# Mutations of an antibody Fv modelled against an ArnR1-like winged helix-turn-helix protein

The target was an ArnR1-like winged helix-turn-helix domain-containing protein, or possibly one domain of it, from a *Candidatus* Verstraetearchaeota archaeon. The site comprised helical surfaces, adjoining loops and the end of a strand. Nothing was measured in the laboratory: all structures were predicted, and all outcomes were computed from them.

Target sequence: MLEVRNKHRGDSQKMSEEKLSETELAILDALRKGMTSRGDISKHVMKIVAKSRQYGGSAALRGFAIVFGDSLESLVKKGILEKKGGIFGEKYSLTDKGKEIVARYEEELNKLKAD

Starting Fv: VH: QVQLQESGPGLVAPSQSLSITCTVSGFSLTSYGINWVRQPPGKGLEWLGIIQSDGRTGYNSALKSRLSISKDNSKSQVFLKMNSLHTDDTARYYCARYLDFPITYWGQGTTVTVSS VL: DIVLTQSPASLSASVGETVTITCRASGNVSSELAWYQQKQGKSPQLLVYLIDILEDGVPSRFSGSGSGTQYSLKINSLQPDDFGSYYCQHEYDQMTFGGGTKLEIK

Predicted structure:
């Protein structure tokens, strides 16, 4: 536990932080719950994000698709997720780094689950 | 405004090749993929293939040996080529924008008739 | 390859009726299932995606449901503008459309 927190503090030299957006947290919540397909993850994330009203109204669904896609790619580029599969049937899974991050954010992730 | 416009030859002889251009506006081909779908007269929709924003392609396995999809991002154009045409390839051909499931915007389609 | 079988292939109904169109998959599918409406001479238009989420601007009298291999589109209180063809669609390794259901005015 303390090593994880010290490691988190020690990463301050790298980039735009390891702070995750609500969309990125919702993606991790889907993965830790066993979802792997892009559609299953997207549907889970949409329920969380629409509930929070993060995208602000009826035009939000188009904006959601862009932010969701960008968030998935960001997590893959950061080495938190890996993807497998073909042009449509992409599956996602947590890397070892991703599992560590899920453990670090457990309290935040559990709040998403609470209604 | 998001728009997709298909442009094709109209009439083509059997055994020849089909080339159709999809010209897009209101979005970038570096951010969105393009699906190709056809519909024979009075029949259902048949997926042909996709080119993704990053240039990866996928094809209907039954037609793959005859299909090629390419693009020019700077011209906002996507190209469908189908070789060895049969009369059964007579259809309305659509291009459609793709970001993440499902297809959201369709072109008006262009009719291609394969006839001697 | 997943095969989508729509039923019925055609359906006649009156304005104000409620109809249900079904789509059966040859194997389990994930949430990547959508419904499209196509009016005569027009391009297809998205109605429902991810099984049960309505596309923006689609009236709430349309609803999708299903899981596993069985999926349905329900249209409550048919309006004149609802007549046309309906297609279910799934994607995994390829994109697959159902054979269509033609909804005609009685």
């Amino acid at each position: 536990m303390l090593e994880v927190r010290n490691k988190h503090r020690g990463d301050s030299q790298k980039m735009s932080e390891e702070k995750l957006s609500e969309t990125e947290l919702a993606i991790l919540d889907a993965l830790r719950k066993g979802m792997t397909s892009r559609g299953d993850i997207s549907k889970h994330v949409m329920k969380i994000v629409a509930k929070s009203r993060q995208y602000g109204g009826s035009a939000a669904l188009r904006g959601f698709a862009i932010v969701f896609g960008d968030s998935l790619e960001s997590l893959v580029k950061k080495g938190i997720l890996e993807k497998k599969g073909g042009i449509f049937g992409e599956k996602y899974s947590l890397t070892d780094k991703g599992k560590e991050i899920v453990a670090r954010y457990e309290e935040e992730l559990n709040k998403l689950k609470a209604d | 405004q998001v728009q997709l416009q298909e442009s094709g030859p109209g009439l083509v002889a059997p055994s020849q090749s089909l080339s159709i251009t999809c010209t897009v506006s209101g979005f970038s081909l570096t951010s969105y993929g393009i699906n190709w779908v056809r519909q024979p007269p009075g029949k259902g929709l048949e997926w042909l293939g996709i080119i993704q924003s990053d240039g990866r392609t996928g094809y209907n396995s039954a037609l793959k040996s005859r299909l090629s999809i390419s693009k020019d991002n700077s011209k906002s154009q996507v190209f469908l080529k189908m070789n060895s045409l049969h009369t059964d390839d007579t259809a309305r051909y659509y291009c459609a924008r793709y970001l993440d499931f499902p297809i959201t915007y369709w072109g008006q389609g262009t009719t291609v008739t394969v006839s001697s | 390859d997943i095969v989508l079988t729509q039923s019925p292939a055609s359906l006649s109904a009156s304005v104000g009726e409620t109809v249900t169109i079904t789509c059966r998959a040859s194997g389990n599918v994930s949430s990547e299932l959508a419904w499209y409406q196509q009016k005569q001479g027009k391009s297809p238009q998205l109605l429902v995606y991810l099984i049960d989420i309505l596309e923006d601007g689609v009236p709430s009298r349309f609803s999708g449901s299903g899981s596993g291999t069985q999926y349905s589109l329900k249209i409550n209180s048919l309006q004149p503008d609802d007549f046309g063809s309906y297609y279910c669609q799934h994607e995994y390794d390829q994109m697959t459309f159902g054979g269509g259901t033609k909804l005609e005015i009685k």

Numbering runs sequentially along each chain rather than by an antibody scheme. Binder residues are marked VH or VL, and unmarked residues belong to the target. Each mutant was compared with the best design so far, the parent sequence, and replaced it only if ranked higher.

## VH Thr57Val and VL Leu50Ile

Predicted affinity decreased with this pair. In CDR-L2, VL Leu50 had packed against Gly39 and Lys43, its backbone hydrogen-bonding to the latter. Isoleucine met Asp40 instead, and in the shifted pose VL Ser31 lost its hydrogen bonds to Asp40. Branching near the backbone may have fitted poorly. VH position 57 (CDR-H2) only grazed Ile87 throughout.

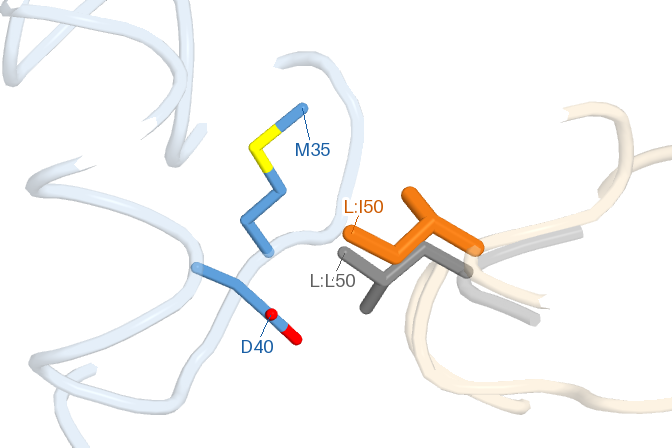
VL Leu50Ile near Met35 and Asp40, with the old binder laid onto the new pose (old side chain gray, new orange, target residues blue). In every panel, a dashed line is a polar contact in that particular model; a bond that most other predictions lack is treated as absent in the text.

## VH Tyr105Val and VL Asp52Glu

This mutant was predicted to bind more loosely than the parent sequence. VL Asp52 (CDR-L2) had formed a salt bridge with Lys43, while VH Tyr105 (CDR-H3) had no stable contact. The mutant could not be placed reliably, so contacts offered no explanation.

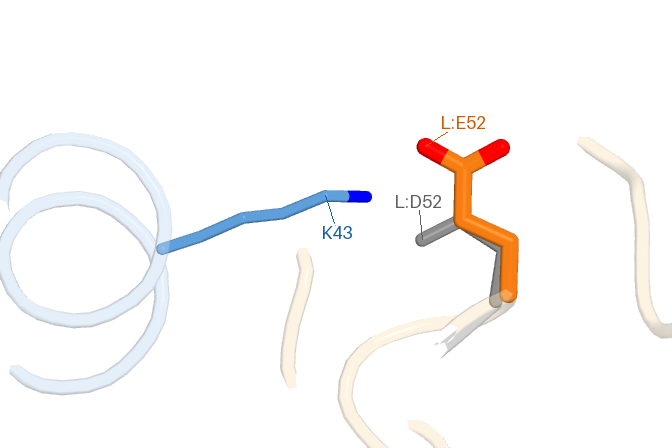
VL Asp52Glu beside Lys43, with the mutant laid onto the earlier pose.

## VL Tyr49Leu and VL Tyr92Asp

In predicted binding, this mutant outperformed the parent sequence and replaced it. Framework VL Leu49 lay lightly against Ser58 and Leu61, and VL Asp92 (CDR-L3) gave up the tyrosine's packing on Lys91. The pose shifted: VL Glu55 gained a hydrogen bond to Ser58, while packing on Gly39 and Met46 was lost elsewhere. Removing the bulky rings may have let the Fv settle differently.

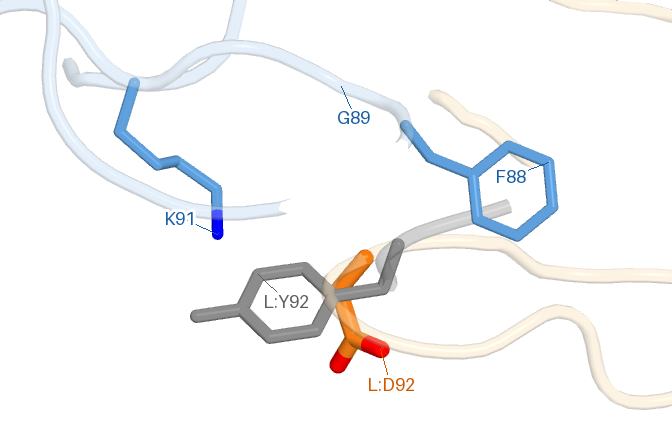
VL Tyr92Asp with Phe88, Gly89 and Lys91.

## VH Thr57Val, VL Leu50Val and VL Ile53Val

The computed effect of the three valines was unfavorable. VL Val50 kept the backbone hydrogen bond to Lys43 and the packing on Leu61, VL Val53 (CDR-L2) still met Gly57, and VH Val57 remained peripheral. These largely preserved contacts did not explain the decline.

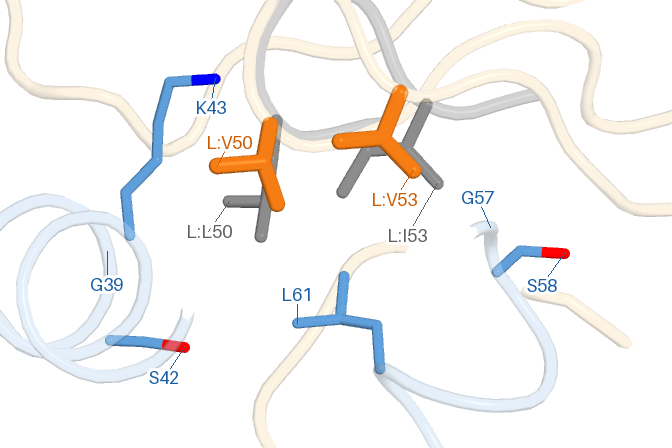
VL Leu50Val and VL Ile53Val among Gly39, Ser42, Lys43, Gly57, Ser58 and Leu61.

## VL Leu50Ser, VL Leu54Ile and VL Asp56Ser

Incorporating these CDR-L2 mutations sharply reduced predicted affinity. VL Ser50 no longer packed on Leu61, and VL Ile54 lost a backbone hydrogen bond with Ser58. VL Asp56 had bonded to Ser58 and Ala59 and paired with Arg62, whereas serine bonded only to Gly56. Losing both nonpolar packing and a charged anchor probably accounted for the drop.

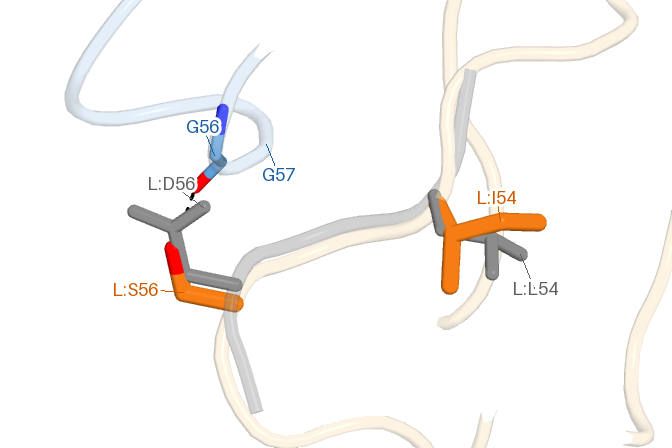
VL Asp56Ser and VL Leu54Ile near Gly56 and Gly57, with the old binder laid onto the new pose.

## VL Ser31Asn, VL Glu55Asp and VL Gln94Ser

Predicted affinity was maintained, and the parent sequence stood. VL Asn31 (CDR-L1) kept a hydrogen bond to Asp40 and reached Lys43. The shorter VL Asp55 (CDR-L2) retained the Arg62 salt bridge but lost Ser58, while VL position 94 (CDR-L3) still only brushed Phe88. In the shifted pose, new VH bonds to Arg38 and Glu90 may have offset the losses.

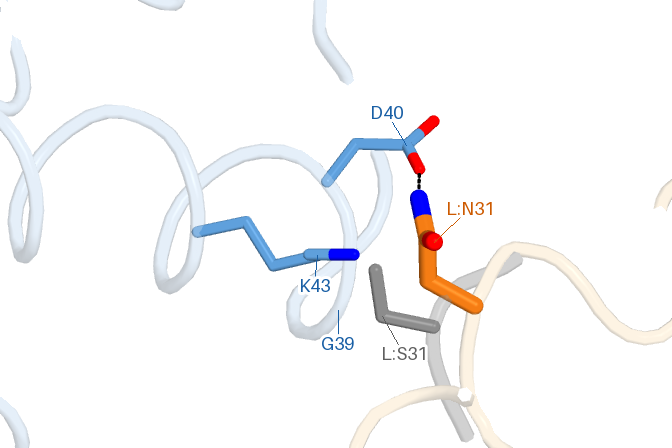
VL Ser31Asn with Gly39, Asp40 and Lys43.

## VH Asn35Trp and VH Gln52Val

The result was a looser predicted binder. VH Gln52 (CDR-H2) had packed on Ile87 and hydrogen-bonded to its backbone, a bond that valine's side chain cannot make. VH Trp35 (CDR-H1) lost the asparagine's faint contact with Phe88. Either mutation could have loosened the hold on this loop.

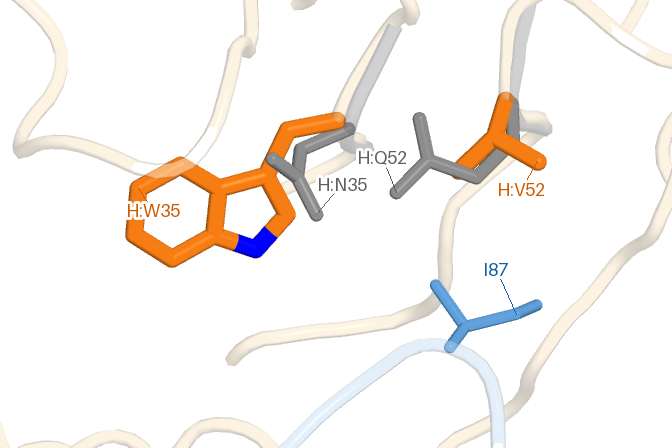
VH Gln52Val and VH Asn35Trp near Ile87, with the old binder laid onto the new pose.

## VL Ser31Asn, VL Glu55Asp and VL Asp92Glu

This mutant surpassed the parent sequence in predicted binding and was carried forward. VL Asn31 and VL Asp55 behaved as before, but VL Glu92 formed backbone hydrogen bonds with Phe88 and Gly89, where aspartate had made only glancing contacts. The pose shifted, and VH Phe101 packed against Ala65 and Phe68. Comparison with the earlier, neutral combination pointed to VL Glu92, although that mutant had also carried VL Gln94Ser.

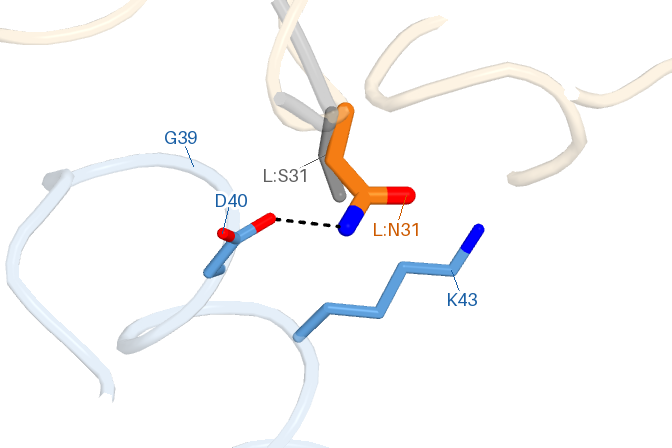
VL Ser31Asn beside Gly39, Asp40 and Lys43.

## VH Asn35Asp, VH Tyr105Gly and VL Asp55Gly

The prediction for this combination was strongly unfavorable. The glycines removed both the packing of VH Tyr105 on Arg62 and the salt bridge from VL Asp55, while VH Asp35 stayed marginal. VL Asp56 also lost its bond to Ala60. Stripping two partners from Arg62 was a plausible cause.

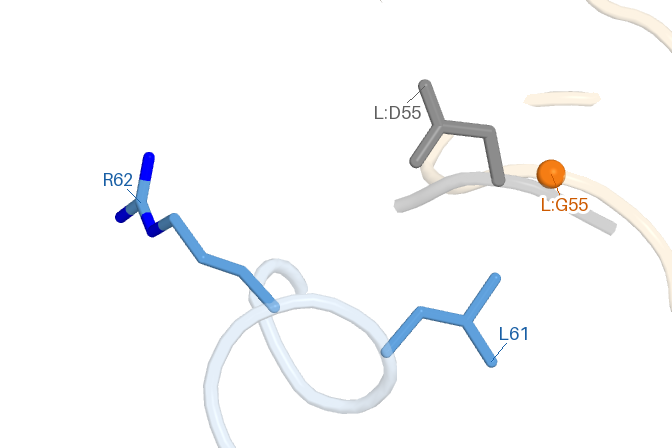
VL Asp55Gly with Leu61 and Arg62.

## VH Arg56His, VH Tyr98Arg and VH Thr104Tyr

These mutations left predicted affinity essentially unaltered. VH His56 (CDR-H2) lost contact with Ile87 and Glu90 but relieved a like-charge approach to Lys83. VH Arg98 (CDR-H3) took over the Glu90 salt bridge and still packed on Phe88, though it placed positive charge near Arg38. VH position 104 remained peripheral. The exchanges appeared to cancel.

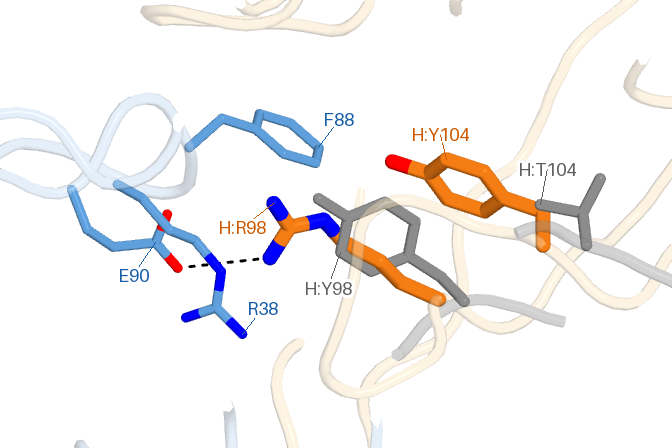
VH Tyr98Arg and VH Thr104Tyr with Arg38, Phe88 and Glu90.

## VH Tyr98Trp and VH Ile103Tyr

Computed affinity held steady with this CDR-H3 pair. VH Trp98 packed on Phe88 without the tyrosine's hydrogen bond to Arg38, and VH Tyr103 added Ala65 to its packing on Leu61 and Arg62. The VL Asp55 salt bridge disappeared, perhaps compensated by this packing and a new bridge from VH Asp100 to Lys83.

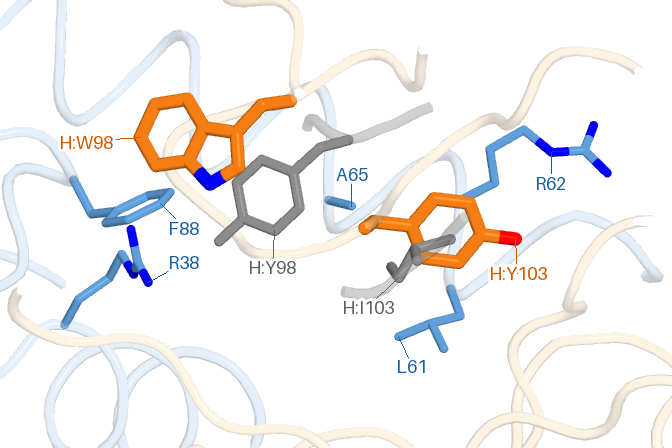
VH Ile103Tyr and VH Tyr98Trp with Arg38, Leu61, Arg62, Ala65 and Phe88.

## VH Ile103Leu and VL Glu32Met

This mutant was predicted to bind about as tightly as the parent sequence. VH Leu103 withdrew from Leu61 and Arg62. VL Met32 (CDR-L1) still packed on Gly39 but lost the glutamate's hydrogen bond there and its salt bridge with Arg38. These contacts therefore seemed dispensable, possibly because Arg38 had other partners.

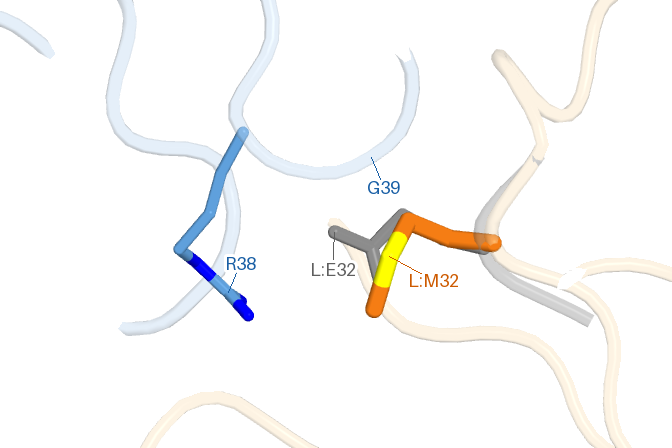
VL Glu32Met with Arg38 and Gly39.

## VL Asp55Ala, VL Glu91Arg and VL Met95Val

In modelled binding, this mutant underperformed the parent sequence. VL Arg91 and VL Val95 (CDR-L3) still packed on Phe88, but the salt bridges from VL Asp55 to Arg62 and from VL Glu91 to Arg38 were gone. A new bridge from VH Asp100 to Arg38 apparently did not compensate.

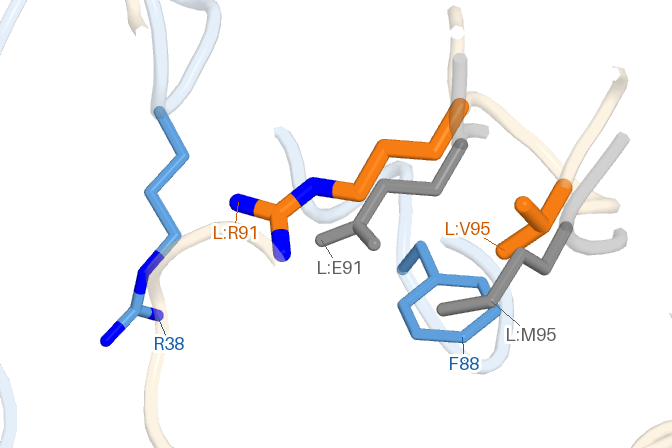
VL Glu91Arg and VL Met95Val with Arg38 and Phe88.

## VH Ile103Trp and VL Asp55Gln

The computed effect of this pair was unfavorable. VH Trp103 lost the packing on Leu61 and Arg62, and uncharged VL Gln55 only skimmed Arg62. Because VH Leu103 had shed the same packing without penalty, the missing charge was the likelier cause, although tryptophan's bulk could not be excluded.

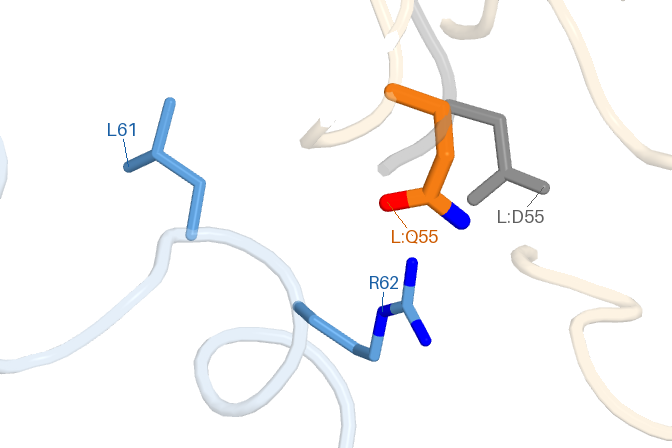
VL Asp55Gln with Leu61 and Arg62.

## VH Tyr32Val and VL Asp56Gly

Incorporating these mutations reduced predicted affinity. VH position 32 (CDR-H1) had no lasting contact in either form. VL Asp56 had hydrogen-bonded to the backbone from Ala59 to Arg62, at the start of a helix, where exposed amide groups suit a carboxylate. Glycine could not provide this cap, which probably explained the loss.

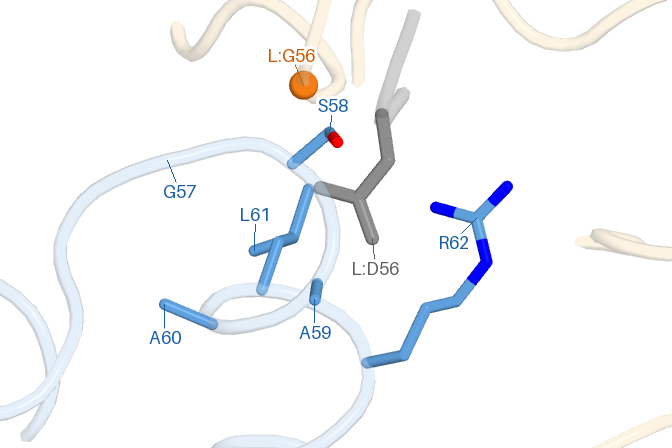
VL Asp56Gly with Gly57, Ser58, Ala59, Ala60, Leu61 and Arg62.

## VL Asp55Ser and VL Asp56Arg

Predicted affinity decreased steeply with this pair. The salt bridge and helix cap both vanished, and VL Leu49 no longer packed on Leu61. VL Arg56 instead brought positive charge close to Arg62, probably adding repulsion.

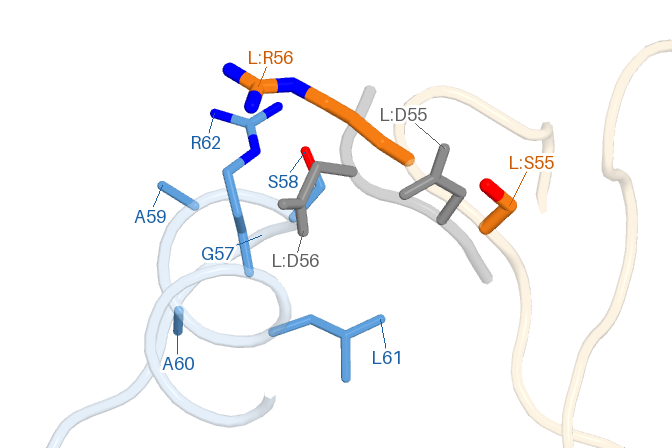
VL Asp56Arg and VL Asp55Ser with Gly57, Ser58, Ala59, Ala60, Leu61 and Arg62.

## The final design and the target's preferences

The best design overall carried VL Ser31Asn, VL Tyr49Leu, VL Glu55Asp and VL Tyr92Glu. It was predicted to bind far better than the starting Fv, with moderate confidence in the modelled interface.

Final Fv: VH: QVQLQESGPGLVAPSQSLSITCTVSGFSLTSYGINWVRQPPGKGLEWLGIIQSDGRTGYNSALKSRLSISKDNSKSQVFLKMNSLHTDDTARYYCARYLDFPITYWGQGTTVTVSS VL: DIVLTQSPASLSASVGETVTITCRASGNVSNELAWYQQKQGKSPQLLVLLIDILDDGVPSRFSGSGSGTQYSLKINSLQPDDFGSYYCQHEEDQMTFGGGTKLEIK

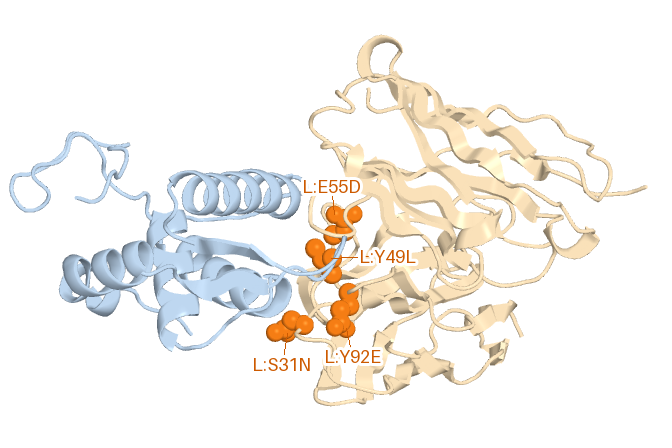
The final complex, with the target pale blue, the binder pale orange and side chains differing from the start as orange spheres.

Although mutations were never tested singly, the predictions most consistently favored acidic residues at VL positions 55 and 56, pairing with Arg62 and capping its helix. They also favored VL Leu49 against Leu61, VL Leu50 and VL Asp52 at Lys43, and VL Glu91 facing Arg38. The Ile87 to Gly89 loop was best served by nonpolar packing, including VH Trp47, VH Ile50 and VL Met95, together with hydrogen bonds to its backbone from VH Gln52 and VL Glu92.

VH positions 56 and 98 and VL position 32 tolerated substitution, as did VH position 103 for leucine or tyrosine. The predictions argued against replacing VL Leu50 with isoleucine, valine or serine, against neutralizing the acidic CDR-L2 pair and, above all, against putting positive charge in its place.